Reading an antibody interface on bacterial thioredoxin, swap by swap

The target is thioredoxin from bacteria, and the binder is an antibody Fv.

Target sequence: MSVFSITNNNYHEEVVASGKPVLLDFWAPWCGPCKKLSPVVDKIAEENPHIKVGKVNVEEQRELAEKFHIMSIPALVLMKEGKAVASSVGVKPQAAIEKMLNS

Starting binder: VH: QVQLVQSGAEVKKPGASVKVSCRASGYNVEDHVISWVRQAPGQGLEWMGWISPLTLMIDYSQKLQGRVTMTTDTSTNTVYMELRTLQSDDTAVYYCARDISPFSLSDESYREDVWGQGTTVTVSS VL: DVVMTQSPLSLPVTLGQPASISCRSSQSLQQGSVNSNLNWFQQGPGQSPRRLIYKHSNLSSGVPDRFSGSGSGTDFTLKISRVEAEDVGVYYCMQTFHSQFTFGGGTKVEIK

This is the structural model for those sequences.
Amino acid sequence: MSVFSITNNNYHEEVVASGKPVLLDFWAPWCGPCKKLSPVVDKIAEENPHIKVGKVNVEEQRELAEKFHIMSIPALVLMKEGKAVASSVGVKPQAAIEKMLNS
Amino acid sequence: QVQLVQSGAEVKKPGASVKVSCRASGYNVEDHVISWVRQAPGQGLEWMGWISPLTLMIDYSQKLQGRVTMTTDTSTNTVYMELRTLQSDDTAVYYCARDISPFSLSDESYREDVWGQGTTVTVSS
Amino acid sequence: DVVMTQSPLSLPVTLGQPASISCRSSQSLQQGSVNSNLNWFQQGPGQSPRRLIYKHSNLSSGVPDRFSGSGSGTDFTLKISRVEAEDVGVYYCMQTFHSQFTFGGGTKVEIK
Repeated sequence: MSVFSITNNNYHEEVVASGKPVLLDFWAPWCGPCKKLSPVVDKIAEENPHIKVGKVNVEEQRELAEKFHIMSIPALVLMKEGKAVASSVGVKPQAAIEKMLNS
Repeated sequence: QVQLVQSGAEVKKPGASVKVSCRASGYNVEDHVISWVRQAPGQGLEWMGWISPLTLMIDYSQKLQGRVTMTTDTSTNTVYMELRTLQSDDTAVYYCARDISPFSLSDESYREDVWGQGTTVTVSS
Repeated sequence: DVVMTQSPLSLPVTLGQPASISCRSSQSLQQGSVNSNLNWFQQGPGQSPRRLIYKHSNLSSGVPDRFSGSGSGTDFTLKISRVEAEDVGVYYCMQTFHSQFTFGGGTKVEIK
């Protein structure tokens, strides 16, 4: 329930109009480092029910990847009230991501 | 017209810092990634890093990691690059430029190439 | 870091004749359906650089169609179909696929 697949069609409802902070995870099926990050992000979603996690497949959601200025993957963007407030690029340990969430 | 306007030339001593400004004119700085590139005298181009003023996403050249900071001030439509602990081999022309996402589908907003005029930084004792 | 190797380093050219510059990367610049993230830049004497080509083959706005880019994987080429006097300068390739973006060493084009 707290991990969503984000598309152009549901972006406004699930991210902009979200009542919770949203952690966006930009990924692709061919991205090896993204596969390393995915279980860490899933664990963060389980341990932080006050945070919504949205996954954006950049192969399928090129318009969103462009909108967010995605230059490399994996990338994480923390959204609050429709605005980006923190981000990271590359594989990060859970502690580093949790530090970003508390910013 | 769309422009990136950089701050003026700087002369610094080793160990000092420099902060170069890059002001967007004719567009909202949040609309594009800004990359920083430098060129030492008689040398090729060197990538320093990029910043998204929209998403606050940043990546720095590993060579410069720990000495470089890129920031944005959207109220003045400006991006900054600060390089600390300057050495003589940091003498270069520093450029800001709009960059293009590798994941972009649209060519139109990324087709317009925009570079700052360059900022000469000279580091000498 | 991904090493970008350009050849030739110096390219004397004759006006009206074709020219070709090679760029080779130490790692593939292509995965999935994402286009190769190879860029070409031109820098005239005393000028800021300008991006001629992005995603290996797309021309930036205002770039004449005598310029073209091609290639895939690790091997890329910039071609000028008919060299004009304004084409003098140094040409750089740059990869933006792998983090730690890297430029090639440059190719100086001169009219002969």

Nothing here was made or tested in a laboratory: every structure and every effect on binding is computed. H: and L: mark the binder's heavy and light chains, each numbered straight along its sequence; residues without a prefix belong to the target.

Take the starting design as the current lead. Does H:V33L/H:I58F/L:S33W leave binding intact? No, it is predicted to impair binding, so the lead stays. In CDR-H1, H:L33 covers H69 and M71 just as valine did, and in CDR-H2, H:F58 only grazes V89, as isoleucine did. The clearer change is in CDR-L1, where L:S33 hydrogen-bonds to E59 through both backbone and side chain. L:W33 lies against E59 and R62 without those bonds. Probably a bulky, mostly nonpolar ring is a poor exchange for a small polar group beside an acid.

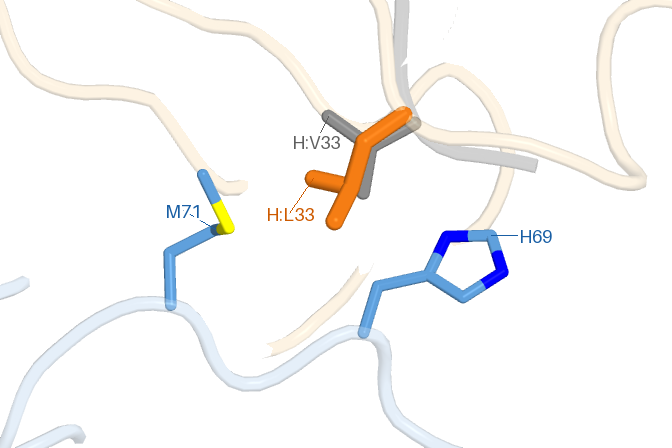
H:V33L in orange over the old side chain in gray, with target residues H69 and M71 in blue. The close-ups each come from a single predicted structure, whose polar contacts are dashed; only those that persist from model to model count as bonds in the text.

Indicate whether H:S101R/L:S33I/L:F101N raises, lowers, or preserves binding to the target. The prediction is that it lowers it, and the lead is kept. In CDR-H3, H:S101 hydrogen-bonds to the backbone of I70; H:R101 rests on M71 instead. L:I33 touches E59 but cannot replace serine's hydrogen bonds, and in CDR-L3, L:N101 gives up the contact that phenylalanine made with M71. The likely common thread is polarity: polar partners lose their bonds, while greasy M71 loses an aromatic neighbor.

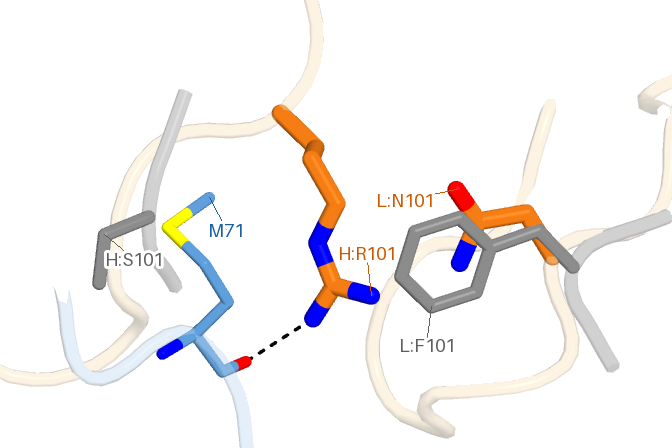
H:S101R and L:F101N near target residue M71, with the old binder laid onto the new pose.

Would you kindly tell me whether the H:H32N/H:D99L/H:S109K variant is a gain or a loss for binding, in your view? Seemingly a loss, by the model's estimate, so nothing is carried forward. H:N32 in CDR-H1 merely brushes H69, as histidine did. In CDR-H3, H:L99 touches M71 less than aspartate did, and H:K109 finds no steady partner, like the serine before it. H:L105 gains contact with E63 and a backbone hydrogen bond to E66. The contacts do not settle why the variant falls short.

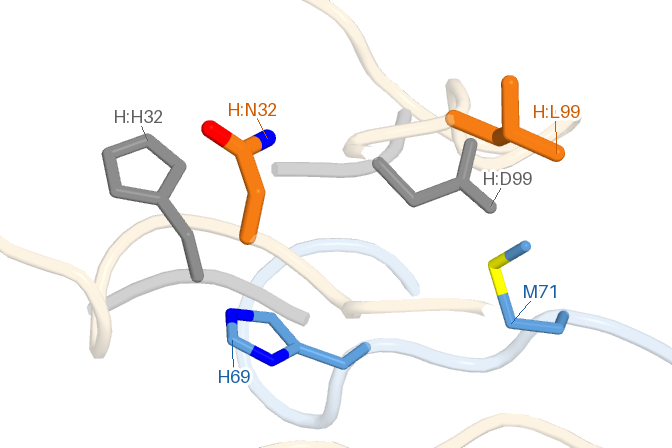
H:D99L and H:H32N, with target residues H69 and M71.

Before I put H:S106N/H:Y110L/L:S33K on the order sheet, tell me: does it hurt binding to the target? Yes, binding is expected to suffer, and the starting design remains the lead. In CDR-H3, H:S106 just grazes E66 and H:N106 just grazes R62. H:Y110 lies on E66, but H:L110 reaches nothing steadily. L:K33 also loses serine's hydrogen bonds to E59, despite carrying a charge opposite to the acid's. An inference is that opposite charge does not help when the side chain fails to settle against its partner.

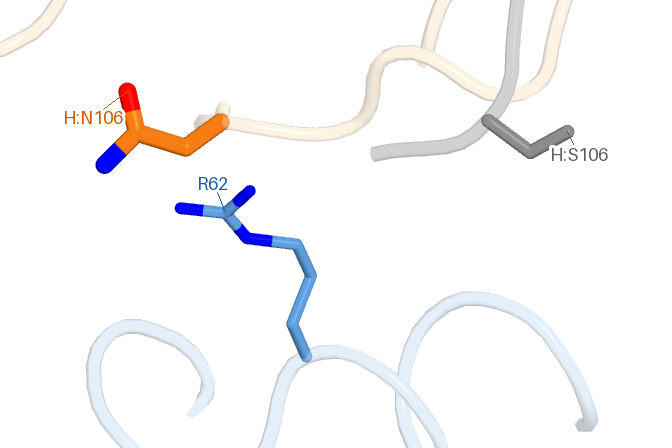
H:S106N near target residue R62, with the old binder laid onto the new pose.

Does H:M57L/H:F103Y/L:F97K leave binding intact? Yes, and it is predicted to improve it; all three swaps enter the current lead. In CDR-H2, H:L57 keeps A75, S87 and V89 and adds V77, while giving up I70 and methionine's backbone hydrogen bond to S87. In CDR-H3, H:Y103 keeps W30, V58, I70 and I73, trading S72 for M71. L:K97 in CDR-L3 now rests on W30, which phenylalanine hardly met. A plausible reason is that leucine and tyrosine both suit this largely nonpolar surface, though no swap was tested alone.

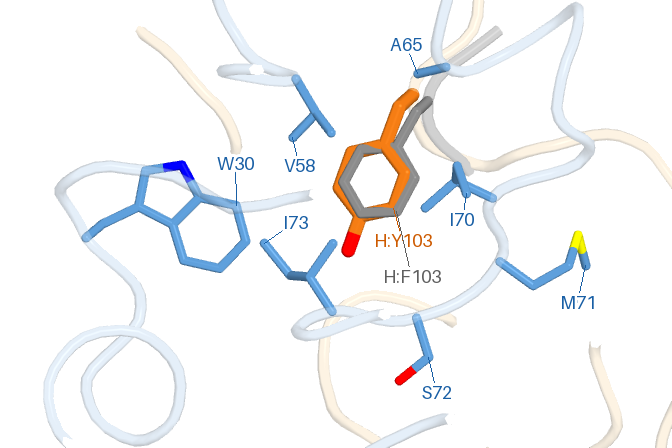
H:F103Y, with target residues W30, V58, A65, I70, M71, S72 and I73.

Indicate whether H:S109R/H:D113Q/L:Q31F raises, lowers, or preserves binding to the target. It is predicted to preserve it, so the lead is unchanged. H:R109 forms a salt bridge with E66 where serine made no steady contact. H:Q113, also in CDR-H3, stays away from the target, as aspartate did. In CDR-L1, L:F31 spreads over W30, E59 and R62, where glutamine only skimmed E59. These look like gains, yet the prediction does not move, and the contacts do not say what offsets them.

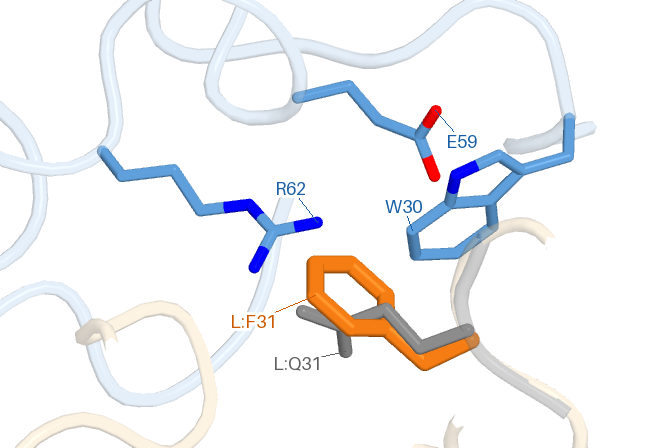
L:Q31F, with target residues W30, E59 and R62.

Would you kindly tell me whether the H:I34T/H:S109R/L:K97L variant is a gain or a loss for binding, in your view? Seemingly a gain, as modelled, and these three swaps join the current lead. H:R109 again bridges to E66. L:L97 stays on W30 as lysine did, and H:T34 in CDR-H1 has no steady target contact, like isoleucine before it. L:S33 regains a side-chain hydrogen bond to E59. Leucine may suit W30's nonpolar surface better than charged lysine, but the swaps came together and the credit cannot be divided.

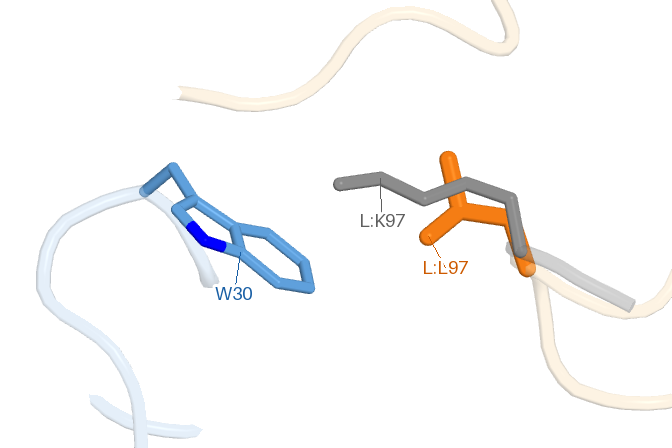
L:K97L, with target residue W30.

Before I put H:W50F/H:Y103D/L:S33P on the order sheet, tell me: does it hurt binding to the target? Yes, the predicted loss is large, and the lead stays. In CDR-H2, H:F50 keeps M71 but drops V89. H:D103 leaves W30, V58, I70 and I73 and sits close to E66. L:P33 loses the hydrogen bond to E59. Around them, H:D99 and H:P102 lose M71, and H:S101 loses its bond to I70's backbone. An acid facing another acid, in place of an aromatic ring on a nonpolar patch, is a likely contributor.

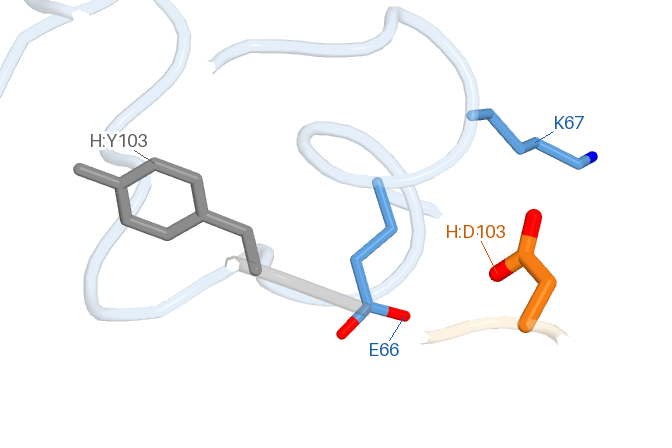
H:Y103D near target residues E66 and K67, with the old binder laid onto the new pose.

Does H:V33N/H:S52Q/H:S101D leave binding intact? No, it is predicted to impair binding severely, and the lead holds. H:N33 keeps M71 but loses H69. H:Q52 in CDR-H2 still packs against H69 and hydrogen-bonds to it. H:D101 only skims M71, without serine's bond to the backbone of I70. H:Y103 picks up H69, but H:L54 lets go of it, and H:D99 and H:P102 leave M71. Replacing nonpolar valine with polar asparagine beside M71 may be part of the cost.

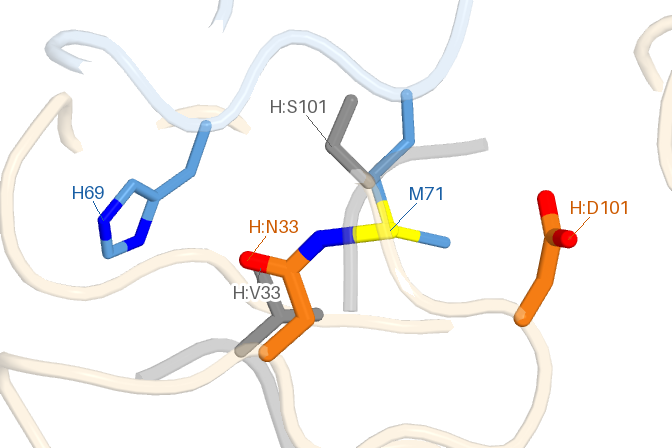
H:S101D and H:V33N near target residues H69 and M71, with the old binder laid onto the new pose.

Indicate whether H:L57D/H:Y103D/H:S104G raises, lowers, or preserves binding to the target. It is predicted to lower it sharply, so the lead is kept. In the lead, H:L57 covers A75, V77, S87 and V89, H:Y103 covers W30, V58, I70 and I73, and H:S104 in CDR-H3 hydrogen-bonds to E66. The model gives no placement of the variant reliable enough to compare new contacts. Charged aspartates are a likely poor fit for the two largely nonpolar patches, and glycine has no side chain to bond with E66.

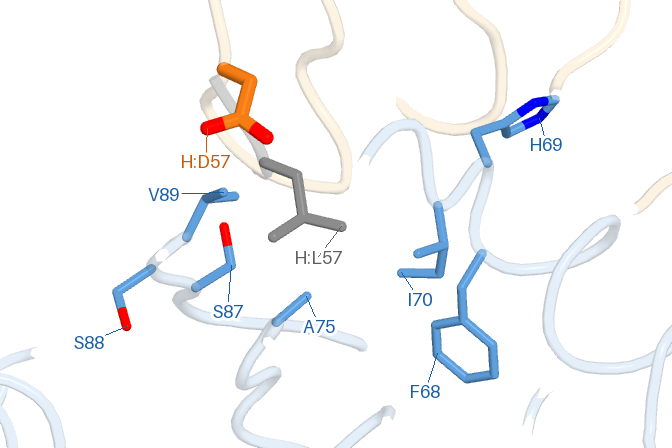
H:L57D, with target residues F68, H69, I70, A75, S87, S88 and V89.

Would you kindly tell me whether the H:L56Y/H:S101A/H:L105T variant is a gain or a loss for binding, in your view? Seemingly a heavy loss, on the computed ranking, and the lead is untouched. H:Y56 in CDR-H2 keeps V85, adds A84 and makes a backbone hydrogen bond to S87. H:T105 in CDR-H3 keeps R62 and gains E63 and a hydrogen bond to E66. H:A101, however, only grazes M71. Alanine has no hydroxyl with which to keep serine's bond to I70's backbone, which may matter, though that alone hardly explains so large a drop.

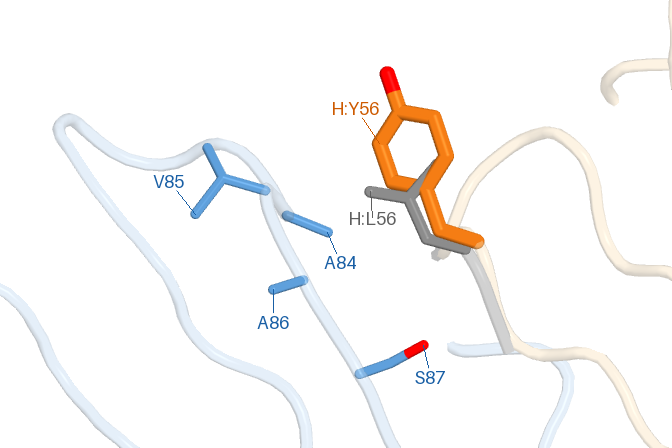
H:L56Y, with target residues A84, V85, A86 and S87.

Before I put H:T55G/H:L105S/L:S33H on the order sheet, tell me: does it hurt binding to the target? Yes, binding is predicted to suffer badly, and the lead remains. In CDR-H2, H:T55 packs against F68 and makes a backbone hydrogen bond to S87; H:G55 does neither steadily. H:S105 hardly reaches R62, and L:H33 loses E59. H:S52 and H:L54 also come away from H69, while H:P53 moves onto it and H:L56 gains A84. Glycine's missing side chain probably leaves F68 less covered.

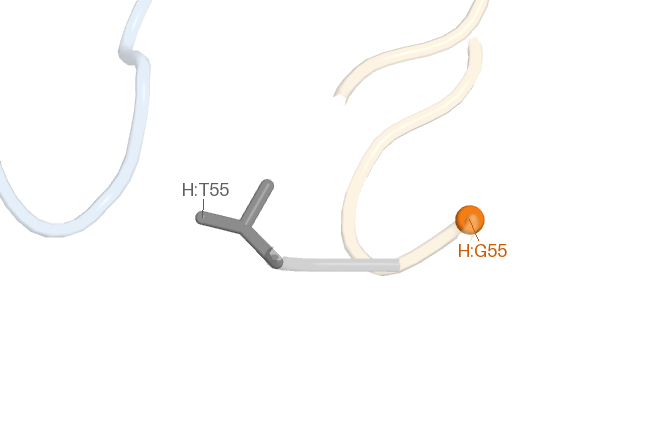
H:T55G, with the old binder laid onto the new pose and no target residue close enough to be drawn.

Does H:E30Y/H:D31N/H:S101W leave binding intact? No, it is predicted to impair binding, so the lead stands. In CDR-H1, H:Y30 only brushes H69, as glutamate did, and H:N31 retains the backbone hydrogen bond to H69. H:W101 covers E66 and H69 but loses serine's bond to I70's backbone. H:S104 stops packing on E66, and L:S33 loses its bond to E59. Tryptophan is probably too large for a spot that a small serine fills.

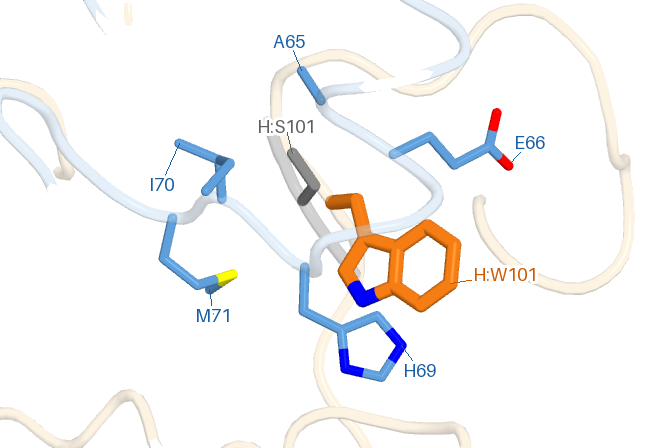
H:S101W, with target residues A65, E66, H69, I70 and M71.

Indicate whether H:D31Y/H:L57I/H:S104Q raises, lowers, or preserves binding to the target. It is predicted to lower it by a wide margin, and the lead is retained. H:Y31 keeps the backbone hydrogen bond to H69. H:I57 holds V77 and S87 but gives up A75 and V89. H:Q104 still touches E66 without serine's hydrogen bond. The backbone bond to S87 passes from H:T55 to H:L56, L:F101 adds S72, and L:S33 loses E59. Isoleucine is as greasy as leucine, so its different shape may explain the thinner coverage.

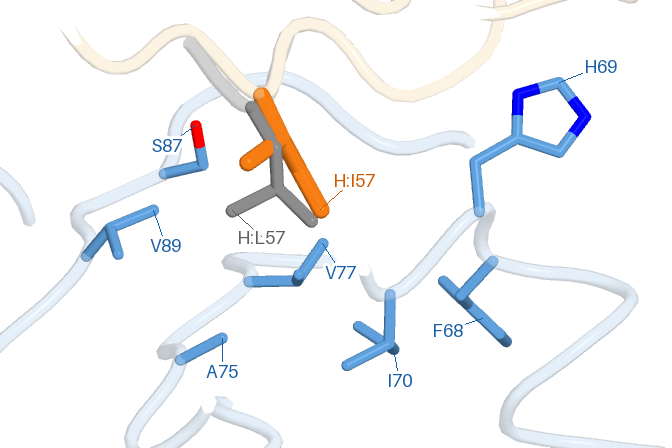
H:L57I, with target residues F68, H69, I70, A75, V77, S87 and V89.

Would you kindly tell me whether the H:S52Q/H:I100M/H:Y103W variant is a gain or a loss for binding, in your view? Seemingly neither; the prediction is a wash, and the lead is not replaced. H:W103 keeps W30, V58, I70 and I73, adds A65 and makes a backbone hydrogen bond to R62. H:M100 in CDR-H3 skims M71, as isoleucine did. H:Q52 packs on H69 but loses the hydrogen bond. H:L105 gains E66, while H:V33 and H:L54 leave H69 and H:S104 leaves E66. Another large aromatic seems to be tolerated at H:103, with gains and losses perhaps balancing.

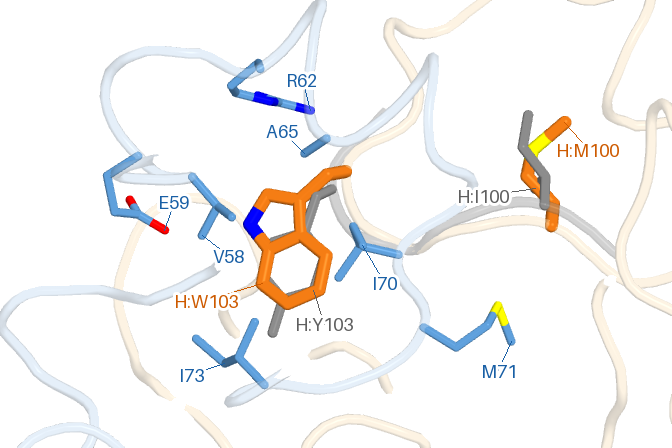
H:Y103W and H:I100M, with target residues V58, E59, R62, A65, I70, M71 and I73.

The best design overall is therefore the lead set by H:I34T/H:S109R/L:K97L, built on H:M57L/H:F103Y. It is predicted to bind far better than the starting design.

Final binder: VH: QVQLVQSGAEVKKPGASVKVSCRASGYNVEDHVTSWVRQAPGQGLEWMGWISPLTLLIDYSQKLQGRVTMTTDTSTNTVYMELRTLQSDDTAVYYCARDISPYSLSDERYREDVWGQGTTVTVSS VL: DVVMTQSPLSLPVTLGQPASISCRSSQSLQQGSVNSNLNWFQQGPGQSPRRLIYKHSNLSSGVPDRFSGSGSGTDFTLKISRVEAEDVGVYYCMQTLHSQFTFGGGTKVEIK

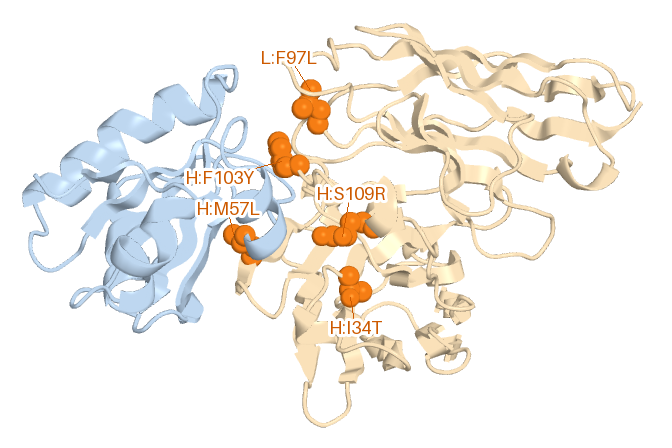
The whole final complex, target in pale blue and binder in pale orange, with the side chains that differ from the start as orange spheres.

What does this target want from a binder? The predictions favor a nonpolar core with a few well-placed polar contacts around it. H:57 calls for leucine against A75, V77, S87 and V89; the variants with aspartate or isoleucine there fall far behind. H:103 calls for a large aromatic over W30, V58, I70 and I73: tyrosine is in the best design, tryptophan appears in a variant that holds level, and both variants with aspartate drop steeply. L:97 can add a nonpolar leucine on W30.

Small serines look worth keeping at H:101, for the backbone of I70, and at L:33, for E59. Every variant that replaces either one is predicted to do worse, whether the newcomer is larger, charged or nonpolar, though always alongside other swaps. Near E66, serine at H:104 and arginine at H:109 fit the acid's charge and polarity; the arginine's own benefit is unproven, since it also appears in a variant that merely holds level. H:T55 covers F68, and H:V33, H:S52 and H:L54 help hold H69.

What to avoid, on these predictions, is an acid at H:57 or H:103, glycine at H:55, and giving up serine's hydrogen bonds for bulk. Since the swaps were made in groups, these are leanings for each position, not separate measures of its worth.